# Minibinder design review: an Actinomycetes transcriptional regulator

The target was a transcriptional regulator from Actinomycetes.

Target sequence: MSQATRWFARPYVAAESLDELRGPTRGTLTLPRRLDWGPRRPFDLNNDRHLVIMYETVLNEARQIEDVRQYINKQILVRLWDRLTLPPDVRRLWEERIPELRKRSAA

Starting binder sequence: DTEDLVYELIKNMGLMRELLKELSEKLGEDDDELFELYLEFKKFVYFVKVFLQEEEEKKEEPSEREVKRFQRELDKLYKKVERFVKKQ

Backbone model:
């Protein structure tokens, strides 16, 4: 367990507010190699499956806040949030900084 | 023993990562099938990562059955990649 945890452990970055998140909403987007080591095919932002996986990639792999600000859009993030497969550490960090992301079951 | 199974799963995921990276570099950026295999692998990796972190937070040892299930899913993906390579 400890070795496996260390293999996946990374310092995560999160924005301080949704207004910082000005990524594109339409078209296609190719992530830089530092975020995405696979084929350099553009993600199709109109394809929700691509969009979900792209967002999971950025949120897990970003090491600089600019990686998040440049690629994540606030409206898309809010729409997708409860559909993303994110480790508890990532989800907790973002929800602590941006409470608007918490799902409001009573509302 | 369960720690050994988790270690082997992580090792095998690393091998798949290197295989897909090498194929990506050799075949260029235009292959739709390779891209879809890559996306399938990324989703699998994130599922495993969530599973392992949730078990660690519960301070519980991961179920041997579930680790073996993840390994079987990875084996299926490997077979898909092998078939893809044979077509090239």
């Amino acid at each position: 367990m400890s070795q496996a945890t260390r293999w996946f452990a990374r310092p995560y970055v999160a924005a301080e507010s949704l207004d910082e998140l000005r990524g594109p909403t339409r078209g296609t987007l190719t992530l830089p190699r530092r975020l995405d080591w696979g084929p350099r095919r553009p993600f199709d932002l109109n394809n929700d499956r691509h969009l979900v996986i792209m967002y999971e990639t950025v949120l897990n792999e970003a090491r600089q806040i600019e990686d998040v600000r440049q690629y994540i859009n606030k409206q898309i993030l809010v729409r997708l949030w409860d559909r993303l497969t994110l480790p508890p550490d990532v989800r907790r960090l973002w929800e602590e900084r941006i409470p608007e992301l918490r799902k409001r079951s009573a509302a | 023993d369960t720690e050994d199974l988790v270690y082997e799963l992580i090792k095998n995921m690393g091998l798949m990562r290197e295989l897909l990276k090498e194929l990506s570099e050799k075949l260029g950026e235009d292959d739709d099938e390779l891209f879809e295999l890559y996306l399938e692998f990324k989703k699998f990796v994130y599922f495993v990562k969530v599973f392992l972190q949730e078990e660690e937070e519960k301070k519980e040892e991961p179920s041997e059955r579930e680790v073996k299930r993840f390994q079987r899913e990875l084996d299926k993906l490997y077979k898909k990649v092998e078939r893809f390579v044979k077509k090239q």

All structures and binding outcomes described here were computed, and none was measured.

## K to E at position 43

The first variant swapped binder K43, which formed a salt bridge with target E56 and a hydrogen bond with T85, for E. It ranked about level with the start and was not kept. E43 paired with target R49 and touched I53, suggesting that either charge could find a partner here.

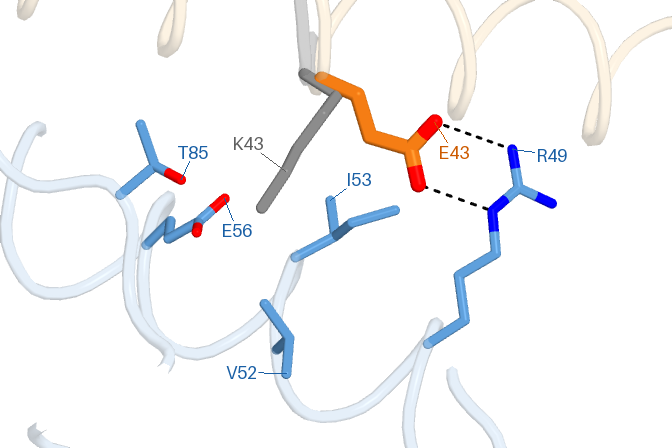
K to E at position 43 near target R49, E56 and T85, with the old side chain gray, the new one orange and target residues blue. Throughout, dashed lines are the polar contacts of just the one model drawn; only those that persist from model to model count as bonds in the text.

## I to M at position 10, Y to S at 38, Y to R at 46

Binder I10 touched target A4, W7 and F8, Y38 covered the target's D36–P39 loop, and Y46 lay against target E56, T57 and N60. The variant came out far behind in the prediction. M10 kept its partners and R46 paired with target E61, but S38 reached only P39. Losing both aromatic rings may have been the cost.

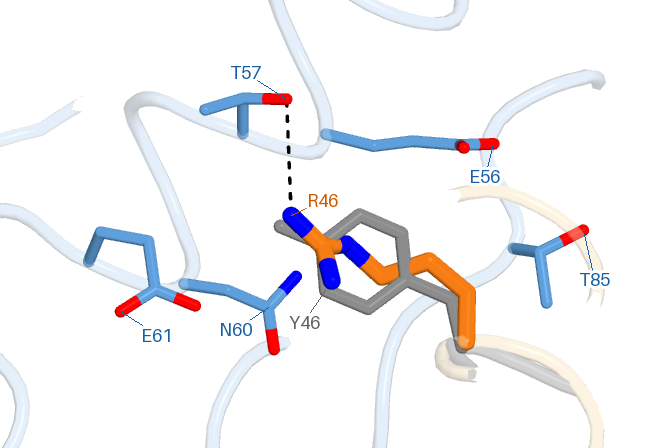
Y to R at position 46, beside target N60, E61 and T85.

## I to G at position 10, L to V at 20, Y to F at 38

Binder I10 met the target's first helix, L20 touched target W37, and Y38 hydrogen-bonded to target D36. These swaps were predicted to diminish binding sharply. G10 lost steady contact, V20 only grazed target P39, and F38 covered the loop without the hydrogen bond. Any of these losses could have contributed.

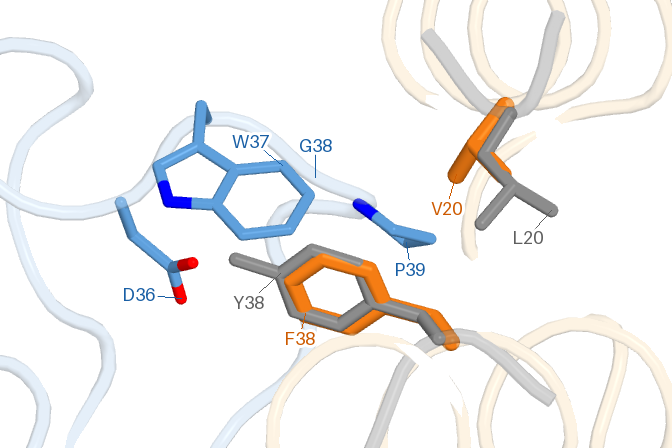
Y to F at position 38 and L to V at 20, with target D36–P39.

## F to S at position 47

Binder F47 rested on target T85. Swapping it for S left predicted binding about unchanged, and the start remained the best design so far. S47 hardly reached T85, so the ring probably contributed little.

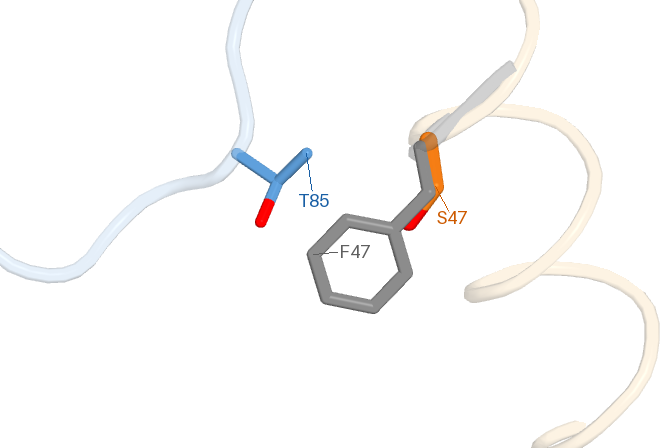
F to S at position 47, beside target T85.

## F to I at position 35

Binder F35 sat among target P39, R41, F43 and H50. With I there, the variant ranked worse. I35 retained only R41, suggesting that a short, branched side chain could not span this patch as the ring had.

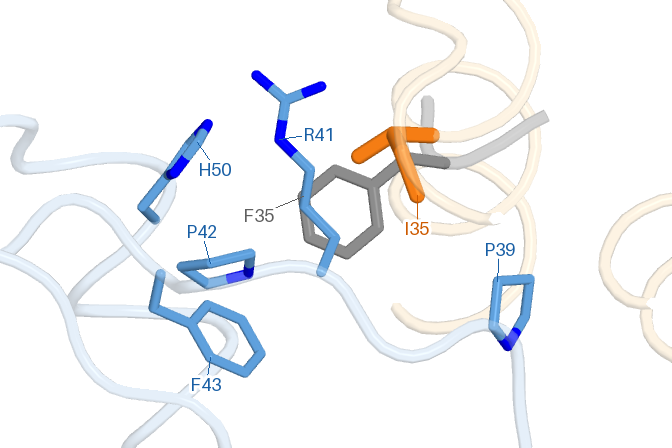
F to I at position 35, among target P39, R41, F43 and H50.

## Y to V at position 38, K to I at 49, E to Q at 57

Binder Y38 covered target D36–P39, K49 touched target F8, and E57 paired with target R92 near the like-charged D89. The prediction scarcely moved, and the swaps were dropped. V38 lost target D36 and G38, I49 added W7 and P87, and Q57 shed both charge interactions. Gains may have offset losses.

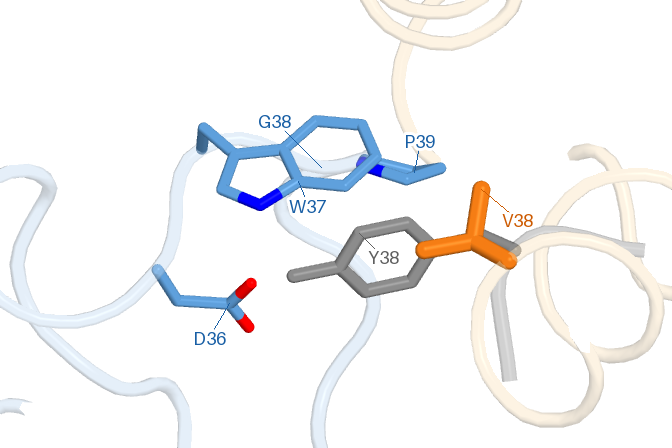
Y to V at position 38, against target D36–P39.

## P to L at position 62

Binder P62 lay in a loop without lasting target contact. The L variant ranked about the same and was set aside. L62 also stayed off the interface, which probably explained the result.

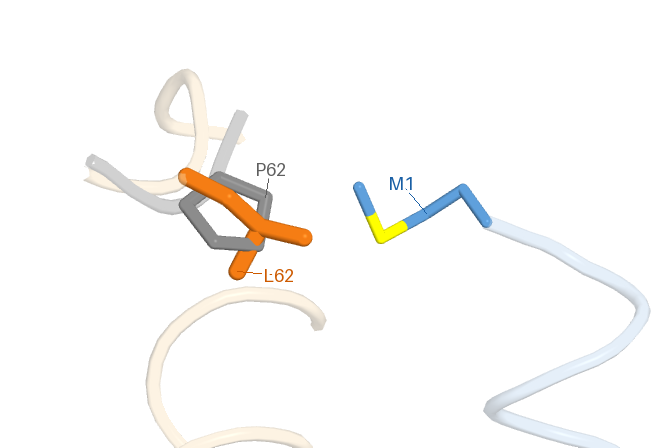
P to L at position 62, with target M1.

## Y to F at position 46

Binder Y46, on the second helix, lay against target E56, T57 and N60 and hydrogen-bonded to E61. The F variant came out ahead in the prediction and became the best design so far. F46 lost that bond but kept the other contacts and added target T85, while binder Y38 gained a hydrogen bond to the target G38 backbone. The ring may have settled better without its hydroxyl.

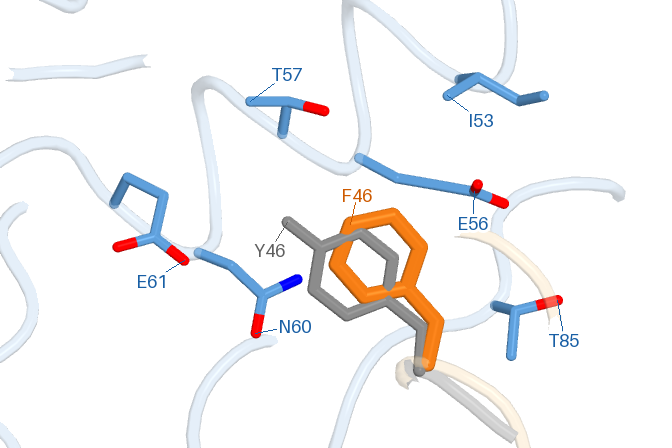
Y to F at position 46, among target E56, T57, N60, E61 and T85.

## I to Q at position 10, F to E at 35, Q to R at 53

Binder I10 touched target Q3 and W7, F35 filled the patch by target F43, and Q53 hydrogen-bonded to target D89. The variant was far inferior by the score to the best design so far. It could not be placed reliably, so its contacts were unknown. Making two hydrophobic positions polar was a plausible cause.

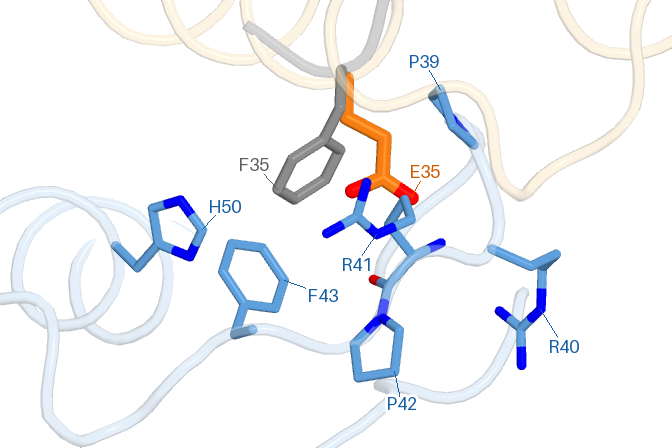
F to E at position 35, laid onto the earlier design's pose near target P39–F43 and H50.

## E to D at position 29

Binder E29, in a loop, leaned on target R40. Shortening it to D made little difference to the ranking, and E stayed. D29 still touched R40 and hydrogen-bonded to its backbone, so either length apparently served.

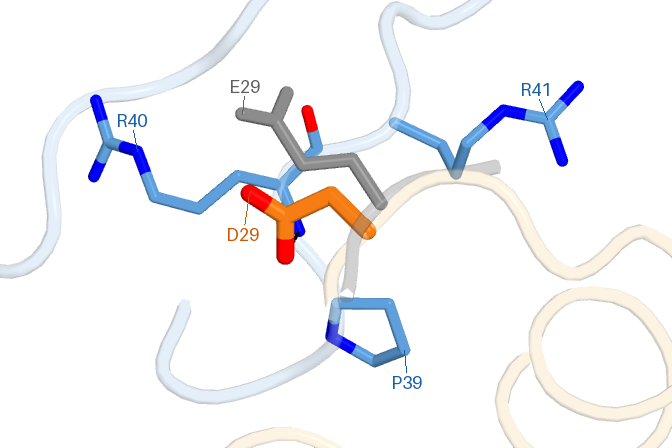
E to D at position 29, beside target P39–R41.

## L to F at position 20, F to Y at 35, V to T at 50

Binder L20 touched target W37, F35 reached target F43 and H50, and V50 sat on target T85–P87. Together the swaps were predicted to destabilize the complex greatly. F20 shifted to target P39 and Y35 lost F43 and H50, while T50 kept its partners. That made positions 20 and 35 the likelier causes.

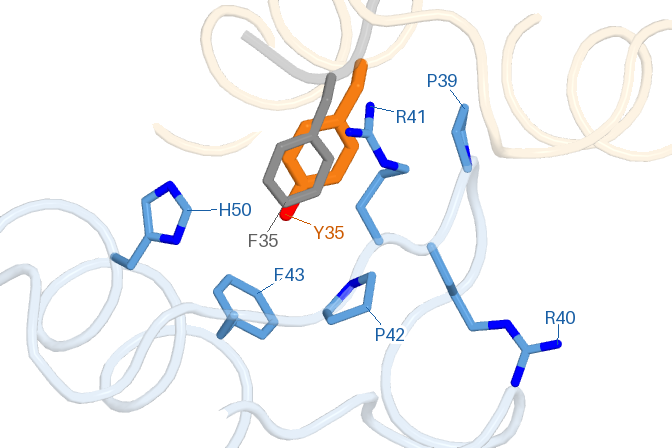
F to Y at position 35, with target P39, R41, F43 and H50.

## Y to T at position 7, F to L at 35, F to Y at 46

Binder Y7 touched target Q3, F35 occupied the patch by target H50, and F46 met target E56, T57, N60 and T85. The variant ranked far worse. T7 lost contact, L35 held only target R41, and Y46 traded T85 for its old bond to E61. Undoing the earlier gain probably compounded the other losses.

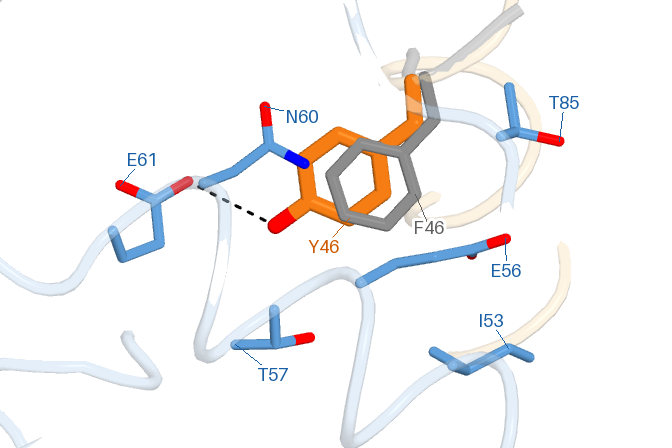
F to Y at position 46, near target N60, E61 and T85.

## E to D at position 29, D to E at 31, V to Y at 50

Binder E29 touched target R40, D31 brushed target R41, and V50 covered target T85–P87. This variant fell behind in the prediction. Both loop residues kept their partners, but Y50 retained only T85. Since D29 alone had been neutral, the bulk of Y50 seemed the likeliest cause.

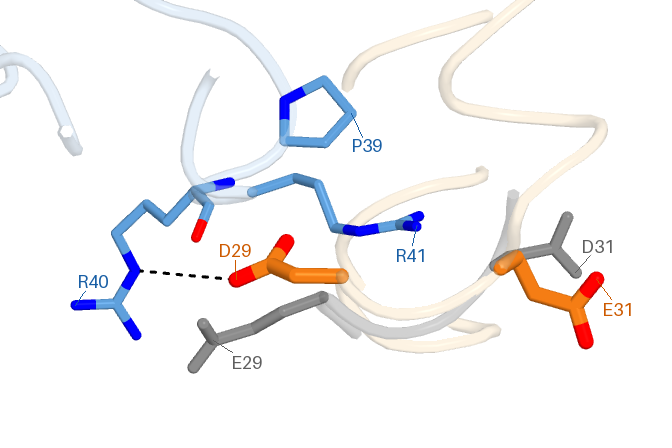
E to D at position 29 and D to E at 31, beside target P39–R41.

## M to K at position 13, L to Q at 39, F to A at 41

Binder M13 touched target W7, L39 met target F43, H50 and I53, and F41 leaned on target W37. The swaps were predicted to diminish binding severely. No dependable pose emerged, perhaps because hydrophobic side chains had been removed from several patches at once.

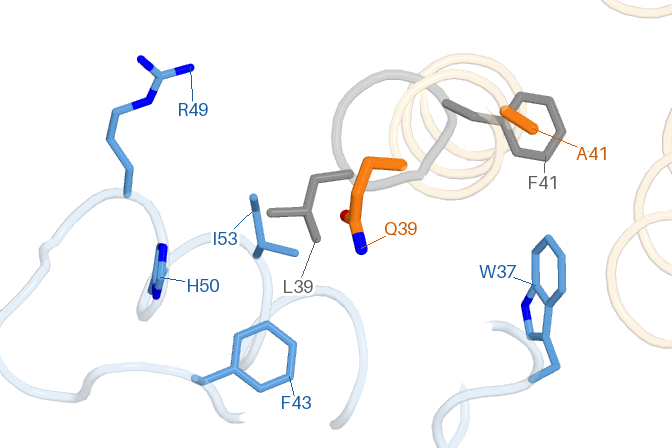
L to Q at position 39 and F to A at 41, with target W37, F43, H50 and I53.

## V to P at position 50

Binder V50 faced target T85–P87 from within the second helix. With P there, the variant ranked far worse. Its placement was uncertain, but proline lacks the backbone hydrogen that a helix needs and probably distorted this one.

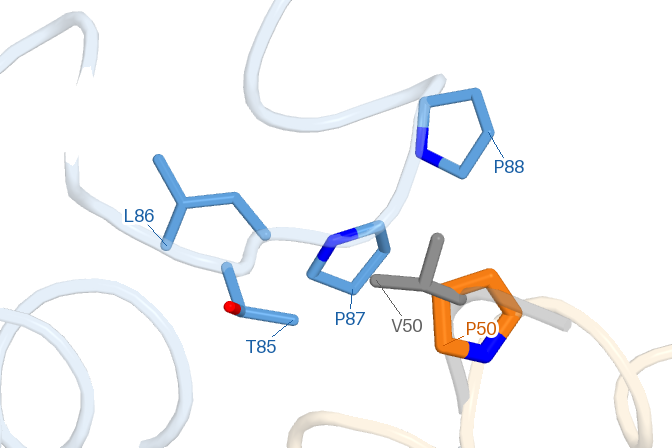
V to P at position 50, beside target T85–P88.

## Y to L at position 38

Binder Y38 covered target D36–P39, hydrogen-bonding to D36 and the G38 backbone. The L variant was inferior by the score. L38 still touched target W37–P39 but made neither bond, and binder L34 and F35 lost target P39. A looser fit on the loop was the likely cost, one that the swaps accompanying V38 may have masked.

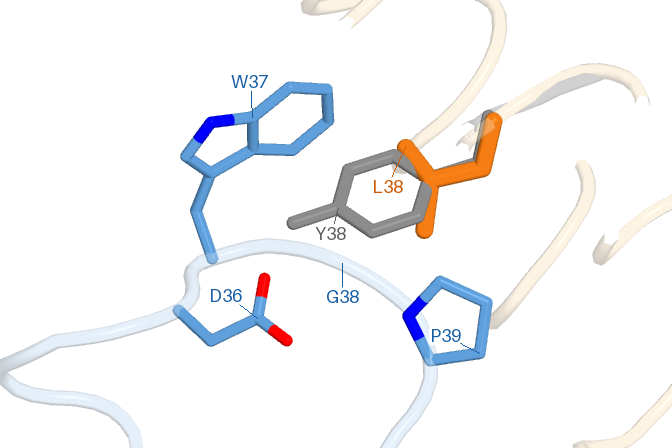
Y to L at position 38, against target D36–P39.

## F to Y at position 41, K to E at 43, V to T at 50

Binder F41 touched target W37, K43 bonded to target E56 and T85, and V50 rested on target T85–P87. The variant was predicted to boost binding and became the best design so far. Y41 and T50 kept their partners, while E43 formed a salt bridge with target R49 and touched I53. The contacts did not clearly explain the gain, and no single swap could be credited: E43 alone had been neutral in the starting design.

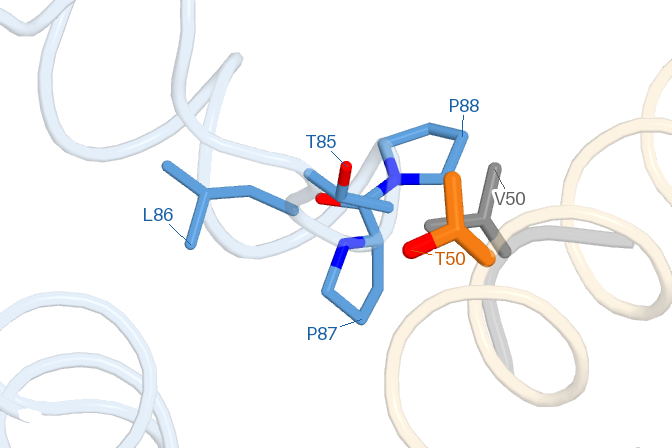
V to T at position 50, beside target T85–P88.

## E to D at position 36, Y to R at 38, F to N at 46

Binder E36 paired with target R49, Y38 touched target W37–P39 and F43, and F46 met target E56, T57 and N60. The variant came out far behind in the prediction. It had no trustworthy pose, though the loss of both rings again offered a plausible reason.

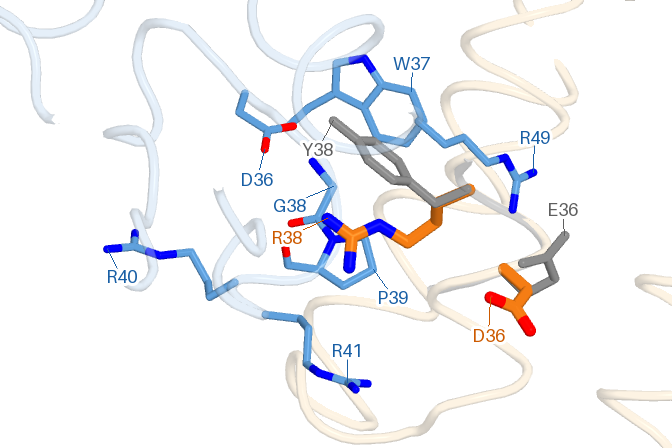
Y to R at position 38 and E to D at 36, laid onto the earlier design's pose near target D36–R41 and R49.

## The final design

The best design overall ranked better than the start and had a confidently predicted interface. It carried F to Y at position 41, K to E at 43, Y to F at 46 and V to T at 50.

Final binder sequence: DTEDLVYELIKNMGLMRELLKELSEKLGEDDDELFELYLEYKEFVFFVKTFLQEEEEKKEEPSEREVKRFQRELDKLYKKVERFVKKQ

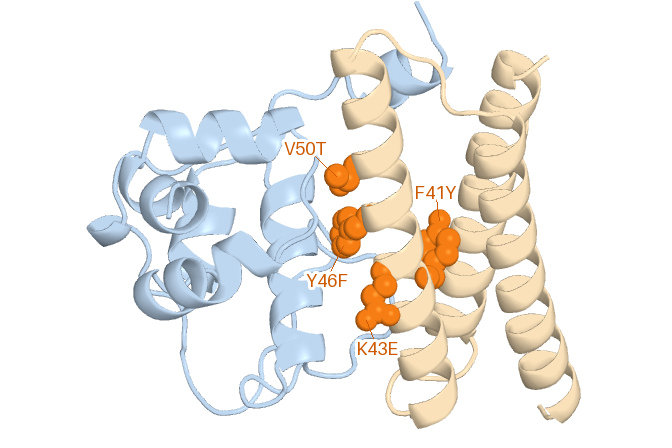
The final complex, with the target pale blue, the binder pale orange and side chains that differ from the start as orange spheres.

## What the predictions favored

The binder's second helix carried most of the modelled interface. The predictions favored aromatic rings along it: F35 against target F43 and H50, Y38 on the target's D36–P39 loop, and F rather than Y at 46 against target T57 and N60. Position 50 suited a small branched side chain, V or T. Binder I10 and M13 on target W7, L20 and a ring at 41 on target W37, L39 on target I53, and Q53 on target D89 also looked worth keeping, although they were changed only in combinations.

Binder position 43 accepted either charge, and positions 29, 47 and 62 tolerated the single swaps tried. The predictions disfavored I at 35, L at 38 and especially P at 50. With less certainty, they also argued against other replacements for F35, a bulky ring at 50, and making several hydrophobic contact residues polar at once.